# Mutating an antibody Fv against acyl-CoA-binding protein

The target was acyl-CoA-binding protein from Comamonadaceae.

Target sequence (residues cited without a prefix): MSDLNTAFEAAKEAALNMSERPDNQTLLKLYGLYKQGAHGDNNEPKPGFTDFVASAKWNAWNQCKGMAQDDAKQQYIDMIQELL

Starting Fv (heavy chain H: and light chain L:, each numbered sequentially): VH: QVKLVESGGGVVQPGRSLRLSCEASGFTFSKSFIHWVRQAPGKGLEWVAVILTKSGNTYYADSVKGRFTISRDNSKNTVFMQMDSLRAEDTAVYYCHRLTHEGKKLVSYWGQGTLVTVSS VL: DIQMTQSPSTLSASVGDRVTITCRASQSVKKWLAWYQQKAGKAPKLLIYKASSLQSGVPSRFSGSGSETDFTLTISSLQPDDVATYYCQQYNIVLVTFGQGTKVEIK

Predicted starting complex, target first:
Amino acid sequence: MSDLNTAFEAAKEAALNMSERPDNQTLLKLYGLYKQGAHGDNNEPKPGFTDFVASAKWNAWNQCKGMAQDDAKQQYIDMIQELL
Amino acid sequence: QVKLVESGGGVVQPGRSLRLSCEASGFTFSKSFIHWVRQAPGKGLEWVAVILTKSGNTYYADSVKGRFTISRDNSKNTVFMQMDSLRAEDTAVYYCHRLTHEGKKLVSYWGQGTLVTVSS
Amino acid sequence: DIQMTQSPSTLSASVGDRVTITCRASQSVKKWLAWYQQKAGKAPKLLIYKASSLQSGVPSRFSGSGSETDFTLTISSLQPDDVATYYCQQYNIVLVTFGQGTKVEIK
């Protein structure tokens, strides 16, 4: 749907303009939803456990596994709108 | 106090171009999304375009895609709209509109509007 | 493209009447719905945001309700100062849309 994809791209751009930085757990949830919406299920190998940032990102995306891309796009959009 | 002032409207023939300006003051312009909204005489409000802040990304109503270009100059606190290939149906008062959150409240600001008339 | 349809297009009522205006979205806009008042020759003024939150300085006779696709603006007791055209606006992210407007008149 072109409106959903346009809103998803607009939400990604709006995220760059937030006046307050969300907490890290919120940022990880947004990251996971974005990756799921844009790419689908996480099929990347798990990073080494000492790379905390990469592991957190990988886990956030992996927690979205099985969610349809369009559902992830809509959840990402909704969450950005709450944060603006 | 927040102020938006549109200019650049006028009477032009179909197929010609106009450039609108919206000068802003009283807020952090570089962090604000700015919209253009138009209203044909005796008609309702129609959203036209928006420009984002850091990315500079732009989005347009289908009715104006490919003909209108919104841009901004943060050093001048000004948003522009270049309107090419104008048609009679583009005749309207054009408003600069700021829709933003201040805390948890939505805040909506409008300029006074500038009239564009596209007529033979 | 989210379409916003207002009803009625024109409404005539007496001072003191309860006035109800509806707005329907072609798909869910959650609670991201605003109501505006526009008097002749003037720019629109925000009345309600988030479907039901009253803007500062707006008389308490104005209220909003609804979510998802069906929204209502209510004026509990119409006053002469309320003669205007009213618009709903969805603002679910940067792609905004307005309803076509409802003109409110005094009989």

All structures and binding changes described here were computed, not measured.

## Trial 1

H:F33E, H:L52T, L:N92Y and L:L95I were introduced together. In the starting design, the first reference, H:L52 lay against E13 and L:L95 against T6, while H:F33 grazed A14 and N17, and L:N92 grazed I77 and Q81.

For binding, the set was predicted to be strongly detrimental, and it was dropped. The variant could not be placed reliably on the target, so its contacts offered no explanation.

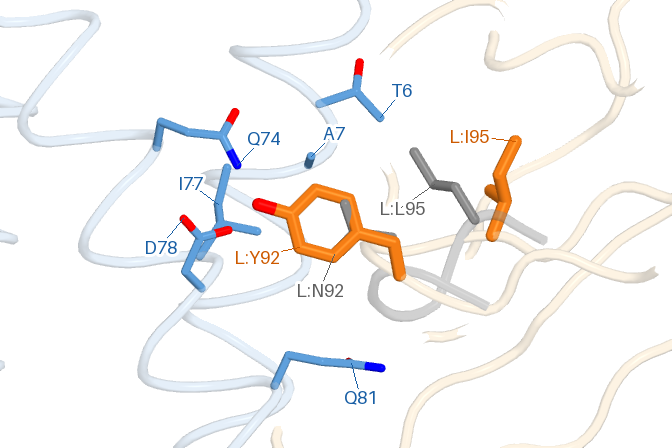
L:N92Y and L:L95I are overlaid on the reference pose near T6, I77 and Q81, with old side chains gray, new ones orange and target residues blue. Throughout, dashed lines are the polar contacts of just the one model drawn; the description keeps to bonds found in a majority of the models.

## Trial 2

H:K54N was paired with H:L99D. The lysine had brushed target L16, and H:L99 had no stable target contact.

The variant had lower predicted affinity than the reference and was set aside. Its binding geometry was uncertain, and neither mutation could be singled out.

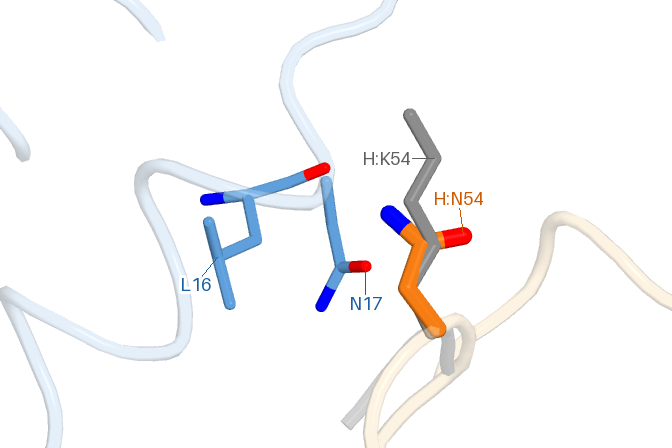
H:K54N is overlaid on the reference pose beside target L16 and N17.

## Trial 3

H:T53G removed the side chain of a CDR-H2 residue that had hydrogen-bonded to N17.

With this mutation, predicted affinity rose sharply, and the variant became the reference. The glycine backbone formed a hydrogen bond to E13, while L:D1 lost its backbone bond to D3. Glycine's small size and conformational freedom probably let the loop settle around the glutamate.

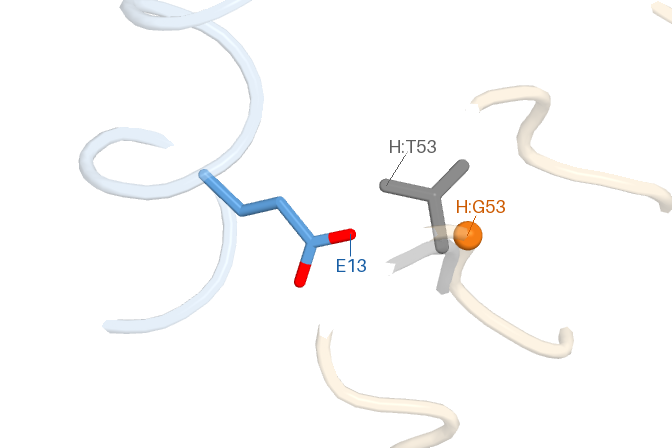
H:T53G is shown at E13, with the previous binder overlaid on the new pose.

## Trial 4

H:G103R placed arginine at a CDR-H3 position that had lacked any persistent target contact.

The mutation was predicted to be neutral for binding and was not kept. The backbone of H:R103 hydrogen-bonded to S19, and H:K104 exchanged its bond to the target L83 backbone for a backbone-to-backbone bond with target L84. These changes apparently brought little net benefit.

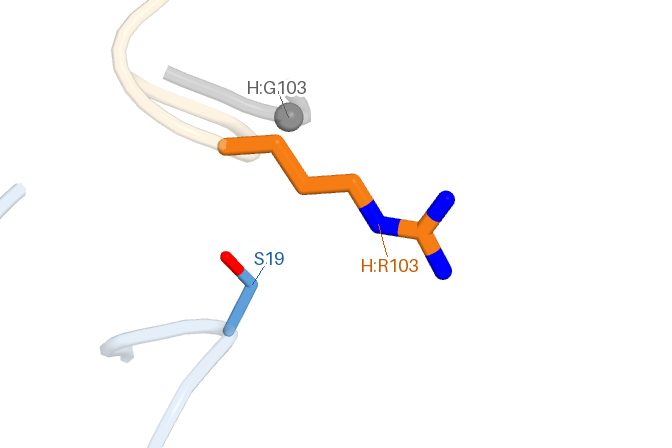
H:G103R is shown beside S19.

## Trial 5

This trial combined H:Y59M, H:K104P, L:W32V and L:Y91L. H:Y59 had rested on T6 and hydrogen-bonded to E9, and H:K104 had bonded to the target L83 backbone. L:W32 had covered Q81 and E82, and the L:Y91 backbone had bonded to Q81.

Computed affinity was lower than for the reference, which was retained. The pose shifted: H:M59 met D3, H:P104 only grazed S19, L:V32 covered Q81 alone, and L:L91 scarcely reached it. L:K31 also lost its salt bridge to E82. Thinner contact around Q81 and E82 may have outweighed the new contacts made elsewhere.

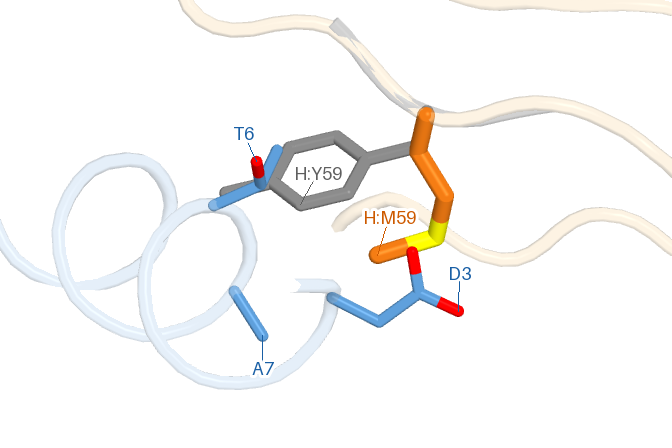
H:Y59M is shown near D3, T6 and A7, with the reference overlaid on the new pose.

## Trial 6

The mutations were H:G53R, H:H101L, L:K30Y and L:Y91S. H:G53 and L:Y91 had made backbone hydrogen bonds to E13 and Q81, respectively. H:H101 had leaned on target L84, and L:K30 had formed a salt bridge with D78.

Predicted affinity fell steeply, and the reference stood. No dependable pose emerged. Crowding at H:53 and removal of the charge facing D78 were plausible causes, but could not be separated from the other changes.

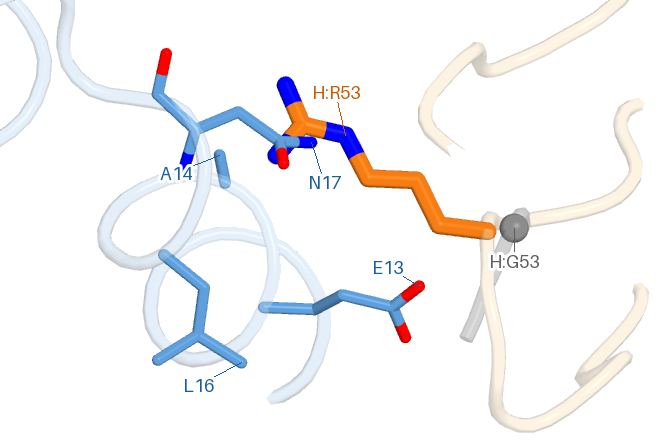
H:G53R is overlaid on the reference pose near target E13, A14, L16 and N17.

## Trial 7

H:K54N, H:Y59M, H:G103R and L:N92S were combined. H:K54 had contacted target E13 and L16, with a backbone bond to E13, and H:Y59 had engaged T6 and E9. H:G103 had no lasting contact, and L:N92 had skimmed A7, I77 and Q81.

The combination was predicted to be beneficial for binding and became the reference. H:N54 preserved the E13 interactions, H:M59 lay across D3 and T6, H:R103 brushed S19 and E20, and L:S92 brushed Q81. Elsewhere, L:I93 gained contact with I80, H:F33 moved from A14 to A10, and H:L52 left E13. Better nonpolar packing may have contributed, although no single mutation could be credited.

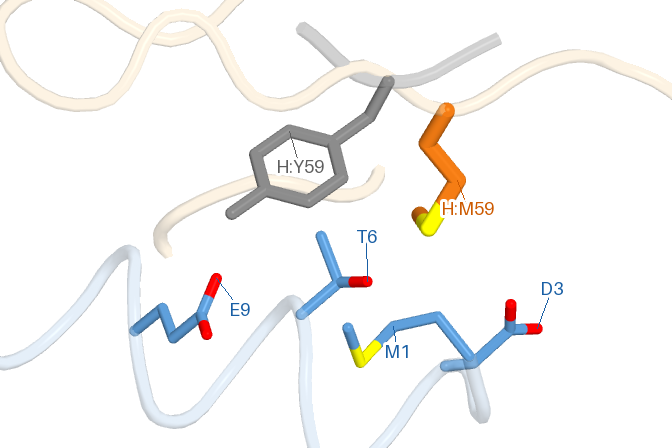
H:Y59M is shown with M1, D3, T6 and E9.

## Trial 8

H:F33H accompanied H:G53S. The phenylalanine had rested against A10 and E13, and the glycine backbone had bonded to E13.

The variant's modelled affinity was lower than that of the reference, and it was discarded. Both new residues touched their partners only lightly, and the hydrogen bond from H:53 disappeared. Even a small side chain may have disturbed that loop, and the more polar histidine probably suited A10 less well.

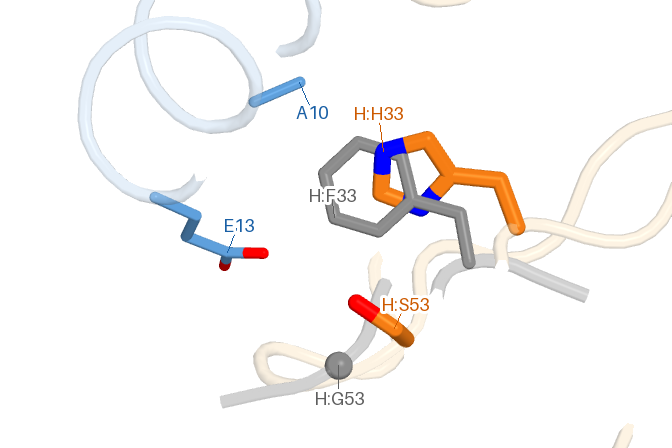
H:F33H and H:G53S are shown with A10 and E13.

## Trial 9

H:L52K replaced a CDR-H2 leucine that had sat against A10.

With lysine there, predicted affinity fell sharply, so the leucine stayed. H:K52 merely grazed T6, A10 and E13, while H:M59 lost its packing against D3 and L:V94 against A7. Despite the nearby glutamate, no salt bridge appeared. The site probably penalized a charged group that had to shed water without gaining a partner.

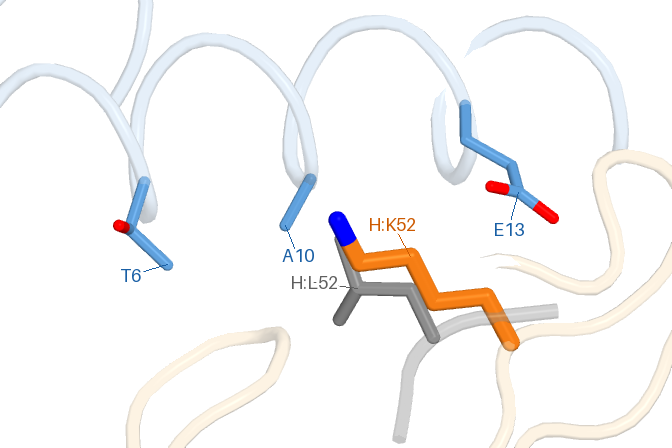
H:L52K is shown with T6, A10 and E13.

## Trial 10

H:S55T was tested with L:Y91D. The serine had hydrogen-bonded to E13 through both backbone and side chain, and the tyrosine backbone had bonded to Q81.

For binding, the pair was computed to be detrimental, and it was not adopted. All these bonds survived, so the contacts did not explain the loss. An added negative charge near an acidic target surface was one possible cause.

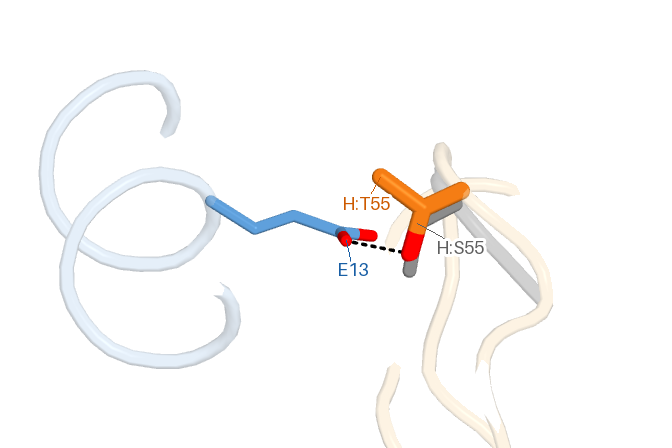
H:S55T is shown at E13.

## Trial 11

H:G56L and H:R103W altered two peripheral positions. The glycine had made no consistent contact, and the arginine had lightly touched S19 and E20.

Predicted affinity was similar to that of the reference, which remained in place. H:L56 did not engage the target, whereas H:W103 packed against S19 and E20 and made a backbone bond to S19. As in trial 4, extra contact here seemed to be worth little.

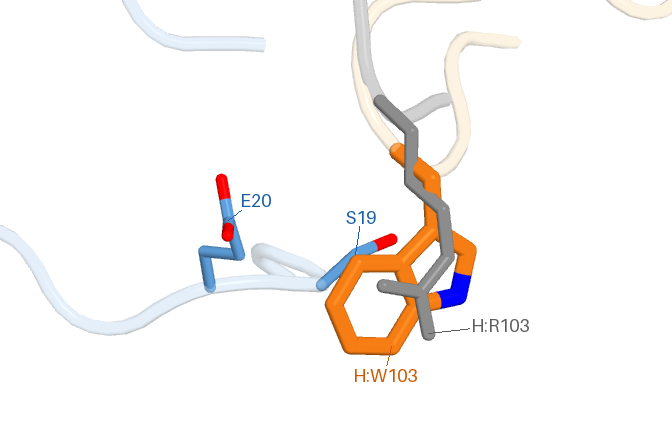
H:R103W is shown with S19 and E20.

## Trial 12

H:L52Y and H:R103Y introduced tyrosines where leucine had met A10 and arginine had skimmed S19 and E20.

With both present, modelled affinity fell, and neither was kept. H:Y52 contacted A10 and E13, and H:Y103 engaged S19 and E20 much as tryptophan had. However, packing was lost between H:F33 and A10, H:M59 and D3, and L:I93 and Q81. The larger ring at H:52 may have made its contacts at the expense of others.

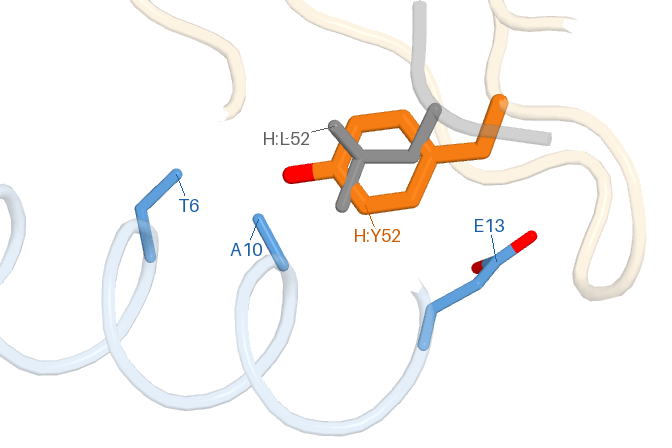
H:L52Y is shown with T6, A10 and E13.

## Trial 13

This variant carried H:F33P, H:N54Y, L:S92A and L:I93L. H:F33 had covered A10 and E13, H:N54 had engaged E13, and L:S92 had grazed Q81. L:I93 had nestled among target A10, A11, I80, Q81 and L84.

The set was predicted to be detrimental to binding and was dropped. H:Y54 added packing against target L16 and N17 and a hydrogen bond to N17, while L:A92 still grazed Q81. H:P33 lost stable contact, and L:L93 retained only A11 and Q81, adding a backbone bond to the latter. The lost nonpolar packing probably outweighed the gains.

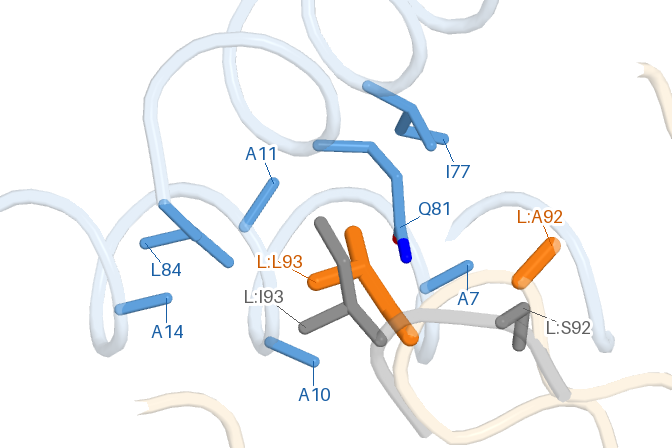
L:I93L and L:S92A are shown near target A10, A11, Q81 and L84.

## Trial 14

H:N54K restored the original lysine where asparagine had lain against E13 and bonded to it through the backbone.

The variant had a computed affinity similar to the reference's, and asparagine was retained. Lysine made the same contacts, suggesting that the backbone mattered more here than the choice between these side chains.

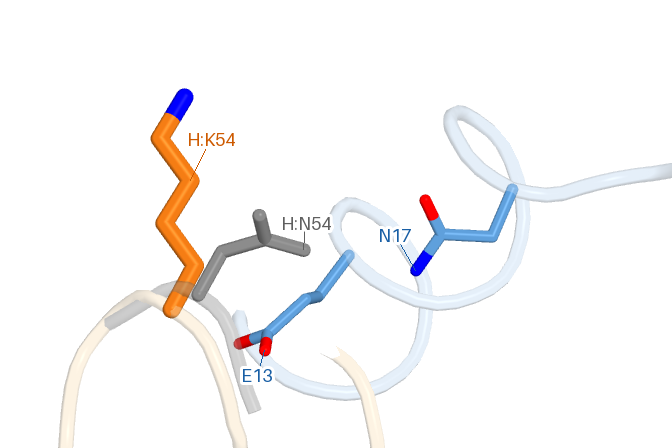
H:N54K is shown with E13 and N17.

## Trial 15

H:N57L was combined with H:L99Q. The asparagine, in CDR-H2, had just reached E9, and the leucine, in CDR-H3, had no sustained target contact.

With these mutations, predicted affinity rose, and both entered the reference. H:L57 packed against M1 and E9, while H:Q99 remained out of steady contact. New packing on the methionine and the aliphatic part of the glutamate was a likely explanation, although an indirect effect of H:Q99 could not be excluded.

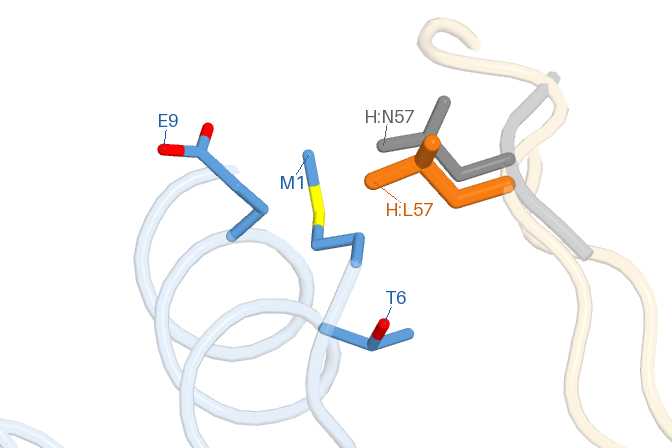
H:N57L is shown with M1, T6 and E9.

## Trial 16

H:F33V and L:Y91R replaced two aromatic residues. The phenylalanine had contacted A10 and E13, and the tyrosine backbone had bonded to Q81.

For binding, the pair was predicted to be strongly detrimental, leaving the reference unchanged. L:R91 kept the backbone bond and H:L52 gained contact with E13, but H:V33 no longer engaged the target. Valine was probably too short, though losing the ring at L:91 may also have mattered.

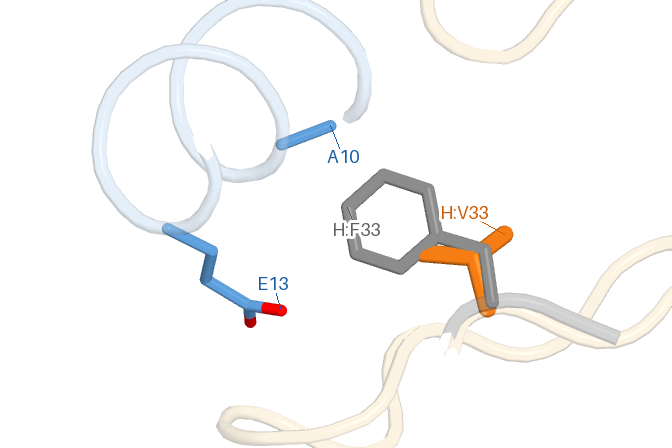
H:F33V is shown with A10 and E13.

## The final design and the target's preferences

The best design came from trial 15, with predicted binding far better than at the start. It carried H:T53G, H:K54N, H:N57L, H:Y59M, H:L99Q, H:G103R and L:N92S.

Final sequence: VH: QVKLVESGGGVVQPGRSLRLSCEASGFTFSKSFIHWVRQAPGKGLEWVAVILGNSGLTMYADSVKGRFTISRDNSKNTVFMQMDSLRAEDTAVYYCHRQTHERKKLVSYWGQGTLVTVSS VL: DIQMTQSPSTLSASVGDRVTITCRASQSVKKWLAWYQQKAGKAPKLLIYKASSLQSGVPSRFSGSGSETDFTLTISSLQPDDVATYYCQQYSIVLVTFGQGTKVEIK

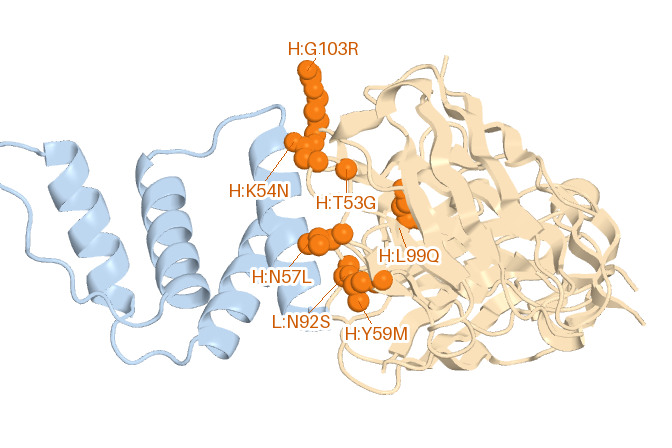
The final complex is shown with the target pale blue, the binder pale orange and the side chains that differ from the start as orange spheres.

The predictions favored a CDR-H2 loop that held E13 through the backbones of H:53 to H:55 and the hydroxyl of H:S55. Glycine at H:53 gave the clearest individual gain, whereas H:54 accepted asparagine or lysine.

They also favored well-fitted nonpolar side chains around A10: phenylalanine at H:33, leucine at H:52, valine at L:94 and isoleucine at L:93, which also reached target I80 and L84. H:L57 and H:M59 extended the packing toward the target's N-terminus, although neither was tested alone. Near the C-terminus, the favored design kept L:W32 over Q81 and E82, H:H101 against target L84, the positive L:K30 opposite D78, and hydrogen bonds from L:Y91 and H:K104.

The predictions argued most directly against lysine at H:52. Every variant that replaced H:F33, H:G53 or L:Y91 also fared worse, though always alongside other mutations. Larger side chains at H:103 added contacts without a clear gain in predicted affinity, so preserving the fit around A10 and E13 appeared more valuable than enlarging the rim of the interface.